Biochemist: A tryptophan in a loop rich in basic residues marks this site on our target, a cytochrome b5 domain-containing protein from Reichenbachiella sp. The binder is an antibody Fv.

Target: MKTAVYSRQQLALRNGQDREEIWVAYKGKIYDVTASRLWRKGQHYEHCAGQDLTEELKDAPHTEKVFNKFEVIGELDHSTS

Starting design: VH: QVQLVQSGAEVKKPGSSVKVSCKASGGTSSSNEISWVRQAPGQGLEWMGWIDSNYDIINYAQKFQGRVIITADESSNTAYMELNSLKSEDTAVYYCAKFFYTLITVGGDLESELQAIWGQGTMVTVSS VL: DIVLTQTPLSLPVSLGDQASISCRSSQSLLDSNGDTYLHWYLQKPGQSPKLLIYKVSNRKSGVPDRFSGSGSGTDFTLKISRVEAEDLGVYFCSQDDKNHRLTFGAGTKLELK

Folding the sequences together gives this model.
Amino acid sequence: MKTAVYSRQQLALRNGQDREEIWVAYKGKIYDVTASRLWRKGQHYEHCAGQDLTEELKDAPHTEKVFNKFEVIGELDHSTS
Amino acid sequence: QVQLVQSGAEVKKPGSSVKVSCKASGGTSSSNEISWVRQAPGQGLEWMGWIDSNYDIINYAQKFQGRVIITADESSNTAYMELNSLKSEDTAVYYCAKFFYTLITVGGDLESELQAIWGQGTMVTVSS
Amino acid sequence: DIVLTQTPLSLPVSLGDQASISCRSSQSLLDSNGDTYLHWYLQKPGQSPKLLIYKVSNRKSGVPDRFSGSGSGTDFTLKISRVEAEDLGVYFCSQDDKNHRLTFGAGTKLELK
Repeated sequence: MKTAVYSRQQLALRNGQDREEIWVAYKGKIYDVTASRLWRKGQHYEHCAGQDLTEELKDAPHTEKVFNKFEVIGELDHSTS
Repeated sequence: QVQLVQSGAEVKKPGSSVKVSCKASGGTSSSNEISWVRQAPGQGLEWMGWIDSNYDIINYAQKFQGRVIITADESSNTAYMELNSLKSEDTAVYYCAKFFYTLITVGGDLESELQAIWGQGTMVTVSS
Repeated sequence: DIVLTQTPLSLPVSLGDQASISCRSSQSLLDSNGDTYLHWYLQKPGQSPKLLIYKVSNRKSGVPDRFSGSGSGTDFTLKISRVEAEDLGVYFCSQDDKNHRLTFGAGTKLELK
């Protein structure tokens, strides 16, 4: 049982525009937010999908709760890629 | 498949409050968004507000701001809509609804298809 | 909030007729992402609304191809090429705006002459 690991480049393609999938990374995990009506073509307010949003969301209230109901796709590769 | 089951019909007096429940069951939902929409007899649909517990966001239609309270209980997959200071014009069927996208294949390509799941409606009658 | 104005409010038809329903918005529904979040529902008596067309012209899976949606900007149309008895009811257009707020048209009642 092997957790999939994705590079930043692979994550970036799943932005709702290059591909229909809408993925967001947060604290090392990649979440599938494709079902969300709030992520219109990969955009939610000022945030774009296909990115690691850990720093952008670190001070937001209830940040851990934001992704609780979304499927975890895998982990983001921590190495420079 | 997701289903939304609402609480039963209610008869209320003016000045009182009503709290309608909406329980989500069946299927998998990757969004915890619930909207509330009402329909007075013989009239159109009127959006009241929505809640998305994933983002701790609650948004009310301006007409209902200050009178409506929308909440959710994640442990029971149940959303609630409470309408205060009831008047006879609040007599309506109250619906909960979920709107979300799924990926489907159309002609070999992936597309996002909108899903709209409505509860059965809850009749609220306000009369003296 | 965005206002949706439907015309006509009542549309009497015979079975087999073509039907055309208009929805006009108070402002453009074109999103900066290039999509338009204008949808069409059918509500039969005693039932909840059912989605027919999403984002202007996309038929939901299982919706017959006699239903078509078109339009852009502020002007949108739902057409039924050959009305069947199961198509009778009230049609609503709806939109969700960039702040994810919803509004609905007043409805068009498709009924037999």

Structural biologist: All structures and effects on binding here are computed, and none has been tested experimentally. Numbering runs sequentially along each chain, not by an antibody scheme. Binder residues are labelled heavy or light; the rest are the target's.

Biochemist: The first trial is heavy I57M/L110I. What happens?

Structural biologist: Predicted affinity is higher, and this becomes the working design. The starting antibody has no reliable placement, so there are no old contacts to compare. Now heavy Met57 in CDR-H2 lies against Tyr45, a flexible chain suited to an aromatic face, and heavy Ile110 in CDR-H3 meets Glu20. Either substitution could be responsible.

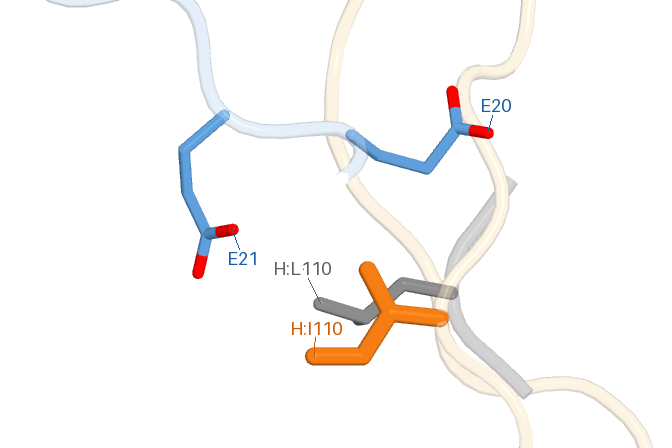
Heavy L110I, with the old side chain gray, the new one orange, and target Glu20 and Glu21 blue. Throughout, dashed lines are the polar contacts of just the one model drawn; a bond that most other predictions lack is treated as absent in the text.

Biochemist: What about heavy D52E/D56W with light H100Y?

Structural biologist: Predicted affinity is about the same, so none is kept. Heavy 52 still touches Leu38, while heavy 56 trades its Lys65 salt bridge for packing against His62 and Lys65. In CDR-L3, light 100 exchanges a backbone hydrogen bond to Arg37 for a bond to Leu38's backbone. Light Asp31 also loses its salt bridge to Arg40.

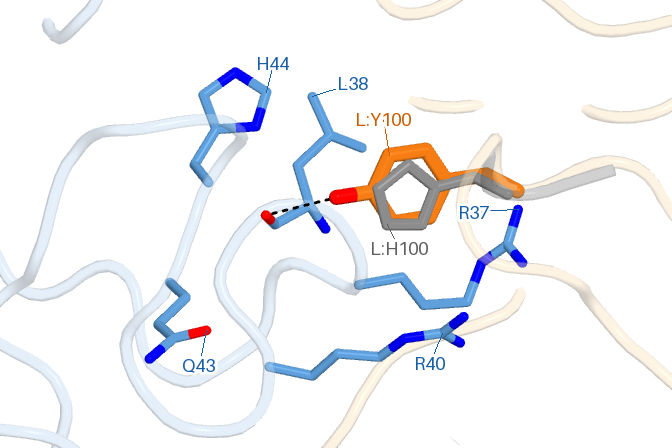
Light H100Y beside target Arg37, Leu38 and Arg40.

Biochemist: And heavy D56W alone?

Structural biologist: There is little change in predicted affinity, and the aspartate stays. The indole again replaces the salt bridge with packing on His62 and Lys65. Heavy Tyr55 gains contact with Phe70, but heavy Asn54 loses its hydrogen bond to Val66's backbone. The gains and losses may cancel.

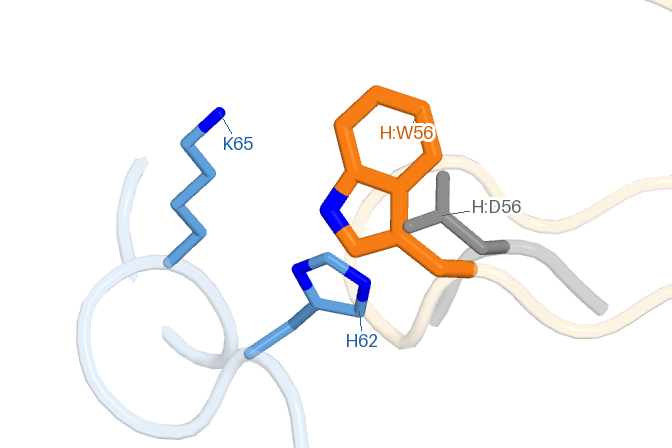
Heavy D56W with target His62 and Lys65.

Biochemist: How does heavy W50A/F100N fare?

Structural biologist: Predicted affinity is far lower, so we keep the working design. There, heavy Trp50 rests on Leu38 and heavy Phe100 on Ala35; the variant has no dependable binding mode. Removing both rings probably strips nonpolar cover from this loop, though their effects can't be separated.

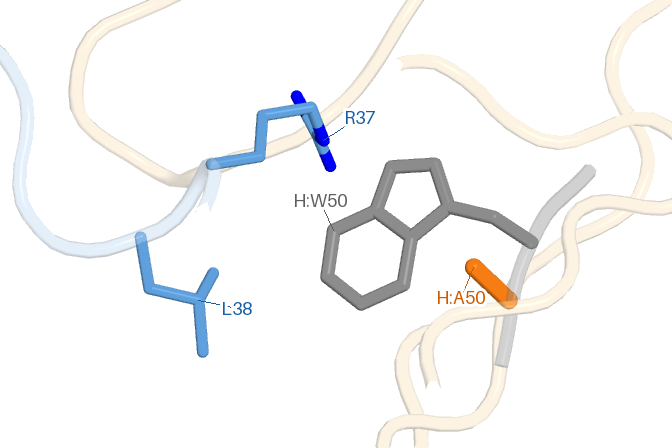
Heavy W50A near target Arg37 and Leu38.

Biochemist: Next is heavy E111H with light K98Q/H100K.

Structural biologist: That gives lower predicted affinity and is dropped. Heavy Glu111 only grazes Glu20, as light Lys98 does Arg40, whereas light His100 makes a backbone hydrogen bond to Arg37 and nestles against Arg37, Leu38 and Arg40. A lysine there might be repelled by the arginines, but the variant's placement is too uncertain to tell.

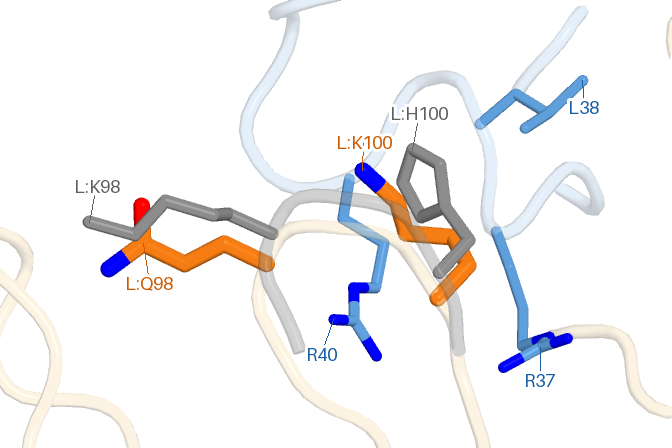
Light K98Q/H100K with target Arg37, Leu38 and Arg40.

Biochemist: What does heavy Y55N with light D31E/D97L do?

Structural biologist: It leaves predicted affinity much lower, with no trustworthy complex, and is set aside. In the working design, heavy Tyr55 touches Leu38, His44 and Val66 and hydrogen-bonds to Trp39. Arg40 has a salt bridge from light Asp31 and a backbone hydrogen bond from light Asp97. Losing the ring or disturbing the acids around Arg40 could each matter.

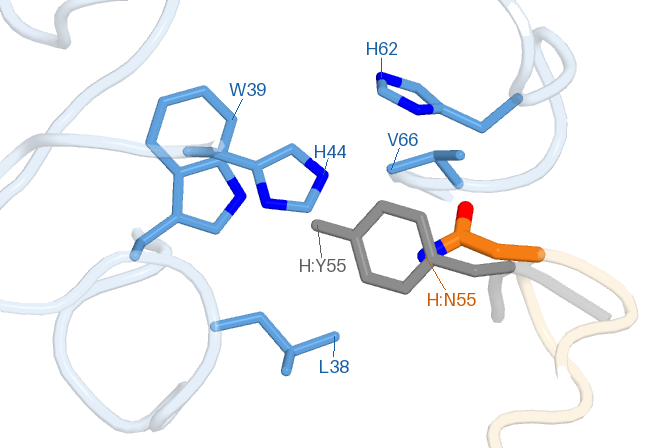
Heavy Y55N overlaid on the earlier design's pose, near target Leu38, Trp39, His44 and Val66.

Biochemist: And heavy S112L, in CDR-H3?

Structural biologist: Predicted affinity holds roughly level, so the serine remains. It just brushes Glu20, while leucine packs against it. That extra contact with a charged residue seems worth little by itself.

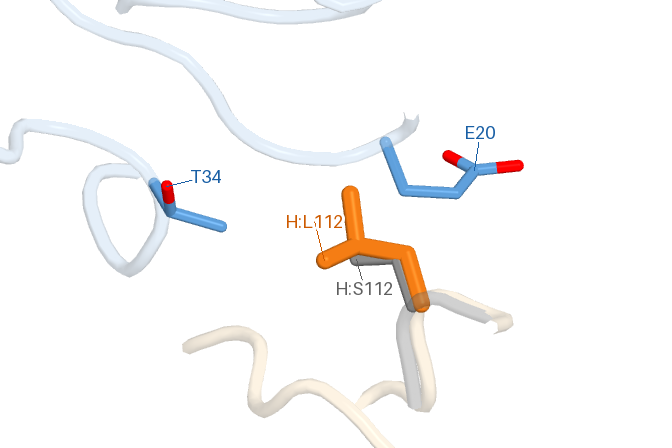
Heavy S112L beside target Glu20 and Thr34.

Biochemist: What comes of heavy D52E/S53D with light N33G?

Structural biologist: Higher predicted affinity, and all three carry forward. The longer heavy Glu52 keeps Leu38 and reaches His44 with a hydrogen bond. Heavy 53, formerly skimming Lys65, now forms a salt bridge with Lys69. Light Gly33 gives up most of the asparagine's contact with Lys41, and light Asp31 switches its salt bridge from Arg40 to Lys41. Heavy Tyr55 lets go of Leu38 and Trp39. The new polar pairs plausibly help, but no substitution is isolated.

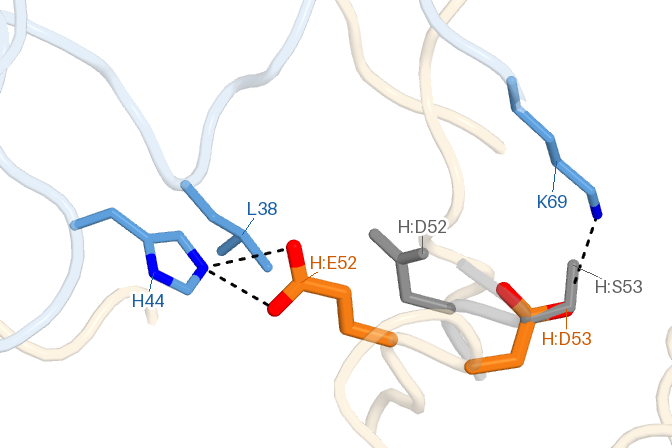
Heavy D52E/S53D with target Leu38, His44 and Lys69.

Biochemist: Then heavy S30E/F99Y with light D96S?

Structural biologist: Predicted affinity is far lower, and we discard them. Heavy Ser30 and heavy Phe99 have only marginal contacts, but light Asp96 in CDR-L3 forms salt bridges with both Arg37 and Arg40. Serine cannot supply that charge, making it my main suspect, although the variant can't be placed with confidence.

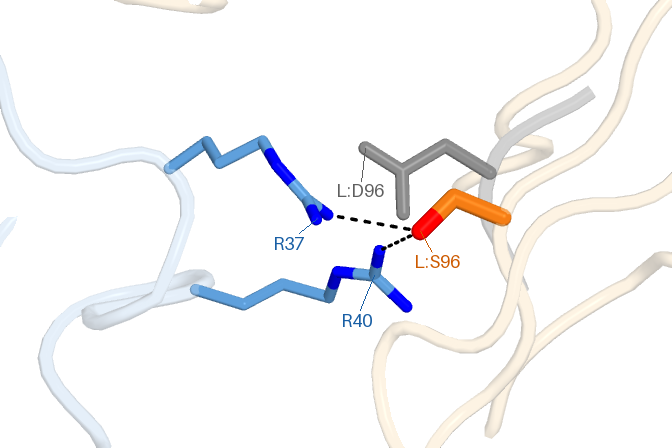
Light D96S with target Arg37 and Arg40.

Biochemist: What about heavy Y55S by itself?

Structural biologist: Predicted affinity barely moves, and the tyrosine is retained. Its contacts with His44 and Val66 vanish, serine finds no lasting partner, and heavy Met57 picks up His44. The ring appears dispensable in this design, perhaps because its neighbor compensates.

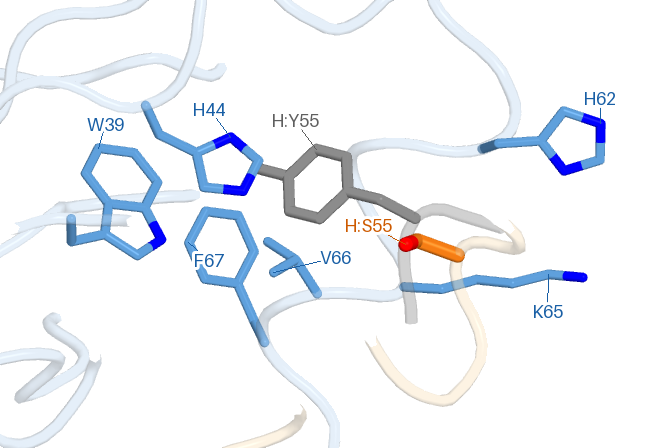
Heavy Y55S near target Trp39, His44 and Val66.

Biochemist: How about heavy D56G/F100Y with light G33D?

Structural biologist: Much lower predicted affinity, so the working design stands. Heavy Asp56, heavy Phe100 and light Gly33 scarcely reach Lys65, Ala35 and Lys41, respectively, and the variant has no reliable placement. Such faint contacts don't explain the loss.

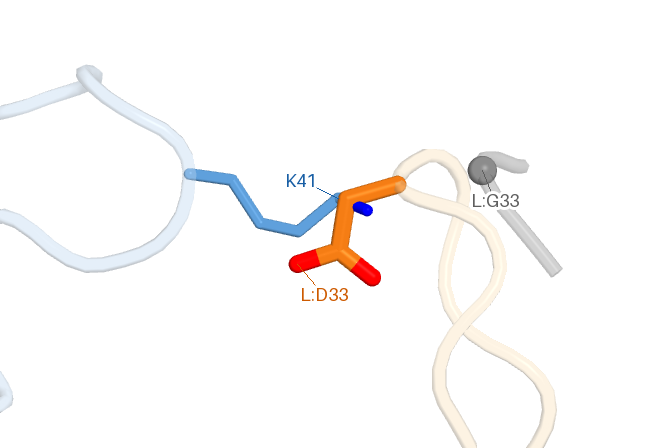
Light G33D superimposed on the earlier design's pose, beside target Lys41.

Biochemist: Heavy D56W comes up again, on the present working design. What is the result?

Structural biologist: This time predicted affinity is higher, and it is kept. The aspartate now hardly touches Lys65, while tryptophan packs against Pro61 and His62 and hydrogen-bonds to His62. Earlier this substitution sacrifices a salt bridge at heavy 56; here that position has none to lose, which may explain the difference. Heavy Glu33 also trades its Arg37 salt bridge for hydrogen bonds to Ser36 and Arg37's backbone.

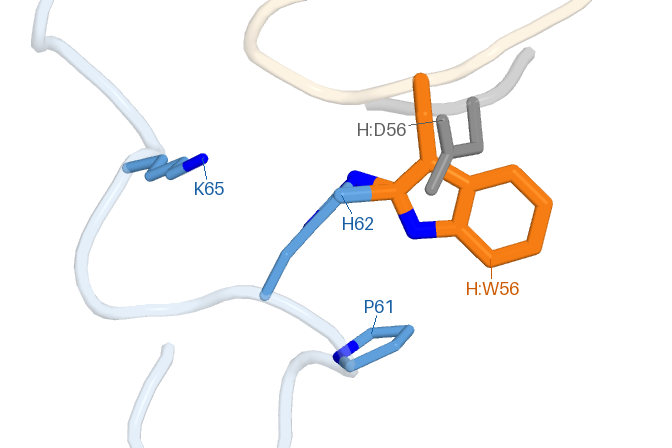
Heavy D56W with target Pro61, His62 and Lys65.

Biochemist: And heavy L103K/I110L/S112L, all in CDR-H3?

Structural biologist: Predicted affinity is higher, so these join the working design. Heavy Leu103 lies against Glu20, Glu21 and Thr34; lysine keeps Thr34 and forms a salt bridge with Asp32, a sensible match for an acidic patch. Heavy 110, leucine once more, adds Glu21 to its Glu20 contact. Heavy 112 swaps a hydrogen bond to Glu20 for packing on Glu20 and Thr34. The credit belongs to the set.

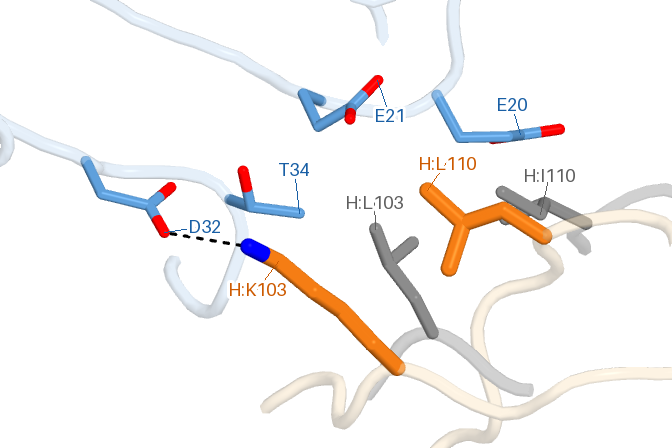
Heavy L103K/I110L with target Glu20, Glu21, Asp32 and Thr34.

Biochemist: What does light D97A/H100Y give?

Structural biologist: Far lower predicted affinity, and neither is adopted. Light Asp97 and light His100 make backbone hydrogen bonds to Arg40 and Arg37, respectively. The variant has no convincing binding mode, perhaps because CDR-L3 no longer fits around those arginines.

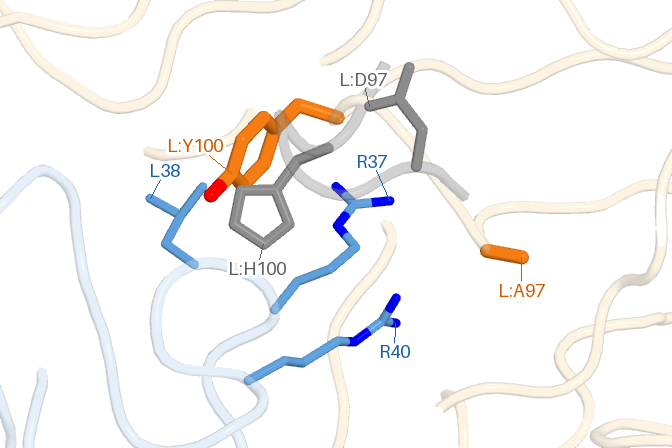
Light D97A/H100Y near target Arg37, Leu38 and Arg40.

Biochemist: And light H100Y alone?

Structural biologist: Predicted affinity is again far lower, so histidine stays. Tyrosine touches Leu38 and bonds to its backbone, but loses the histidine's contacts with Arg37 and Arg40. Light Asp96 also stops packing on Arg37. The larger ring seems poorly accommodated in these surroundings, although the second trial's combination tolerates it.

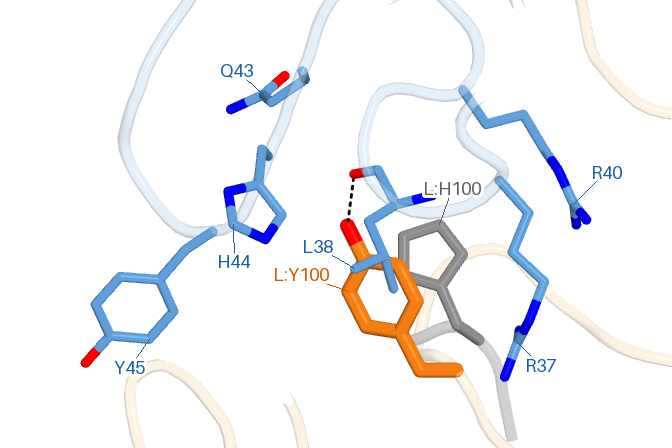
Light H100Y with target Arg37, Leu38, Arg40 and Tyr45.

Biochemist: What about the charge reversal heavy E111K?

Structural biologist: Predicted affinity is essentially unchanged, and it isn't kept. Glutamate only skims Glu20, and lysine makes no persistent contact. An opposite charge nearby evidently doesn't guarantee a salt bridge.

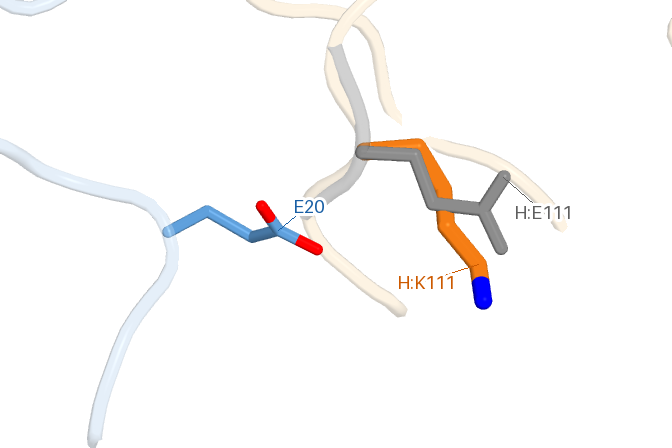
Heavy E111K beside target Glu20.

Biochemist: How does heavy W50L with light D97A/H100Y turn out?

Structural biologist: Predicted affinity is higher, and all three are adopted. Heavy Leu50 keeps the tryptophan's contact with Leu38. Light Tyr100 now preserves the backbone hydrogen bond to Arg37, packs against Leu38 and Tyr45, and bonds to Tyr45's backbone. Light 97 loses its bond to Arg40, while heavy Tyr101 gains contact there. The light pair alone is strongly unfavorable, so heavy W50L makes the difference, possibly by freeing room for the tyrosine. Its effect without that pair is unknown.

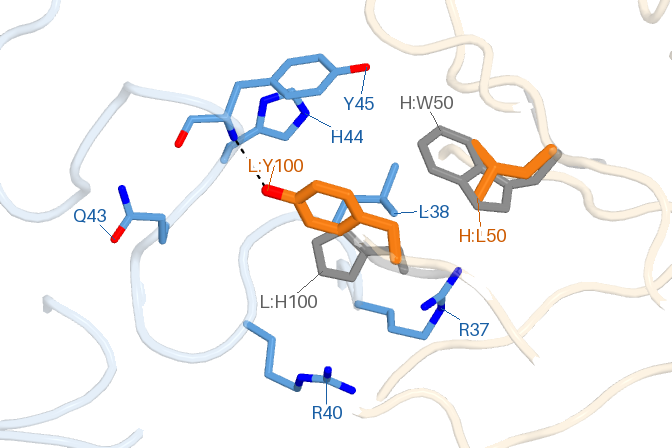
Light H100Y and heavy W50L with target Arg37, Leu38 and Tyr45.

Biochemist: And heavy S30G/E33V with light D31F?

Structural biologist: Predicted affinity is much lower, and the working design is unchanged. Heavy Ser30 and light Asp31 are peripheral, but heavy Glu33 in CDR-H1 touches Leu38 and by now has its Arg37 salt bridge back. Losing that acid is a plausible cause, though the variant has no reliable placement to confirm it.

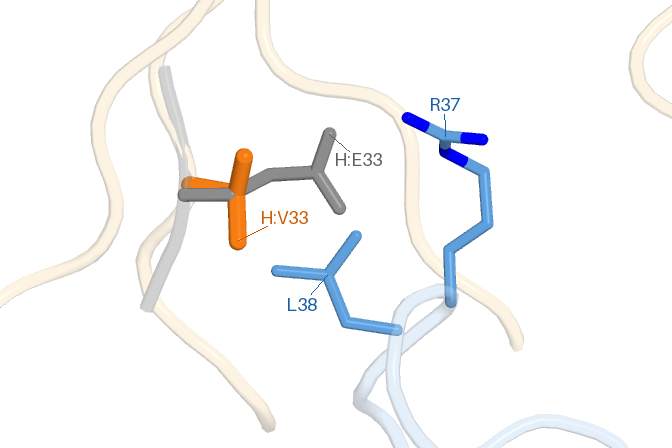
Heavy E33V laid onto the earlier design's pose, near target Arg37 and Leu38.

Biochemist: Which design is best overall?

Structural biologist: The one that adds heavy W50L and light D97A/H100Y. Its predicted affinity is far higher than the start's, and its modeled interface is confident. Altogether it carries heavy W50L/D52E/S53D/D56W/I57M/L103K/S112L and light N33G/D97A/H100Y.

Final design: VH: QVQLVQSGAEVKKPGSSVKVSCKASGGTSSSNEISWVRQAPGQGLEWMGLIEDNYWMINYAQKFQGRVIITADESSNTAYMELNSLKSEDTAVYYCAKFFYTKITVGGDLELELQAIWGQGTMVTVSS VL: DIVLTQTPLSLPVSLGDQASISCRSSQSLLDSGGDTYLHWYLQKPGQSPKLLIYKVSNRKSGVPDRFSGSGSGTDFTLKISRVEAEDLGVYFCSQDAKNYRLTFGAGTKLELK

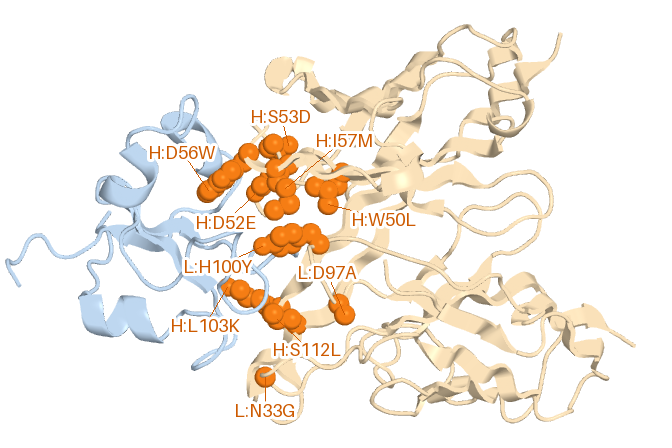
The final complex, with the target pale blue, the binder pale orange, and side chains that differ from the start as orange spheres.

Biochemist: So what does this target want from a binder?

Structural biologist: The predictions favor acids facing its basic residues: light Asp96 at Arg37 and Arg40, heavy Glu33 at Arg37, light Asp35 at Lys41, and heavy Asp53 at Lys69. Heavy Glu52 has the reach to hydrogen-bond to His44. On the acidic side, they favor heavy Lys103 at Asp32, with leucines at heavy 110 and 112 covering Glu20, Glu21 and Thr34.

They also favor nonpolar cover for Leu38 and Tyr45, shared among heavy Leu50, heavy Met57 and light Tyr100, while heavy Tyr101 lies along Ala35 and both arginines. Heavy 56 suits a large aromatic: in the final model its tryptophan has different neighbors than when introduced, sitting among Trp39, His44, His47, Leu57, Val66 and Phe67.

They disfavor combinations that remove the acid at light 96 or heavy 33, strip the rings from both heavy 50 and heavy 100, or put lysine at light 100. In the later designs, tyrosine at light 100 is disfavored while heavy 50 remains tryptophan, so those positions are best chosen together.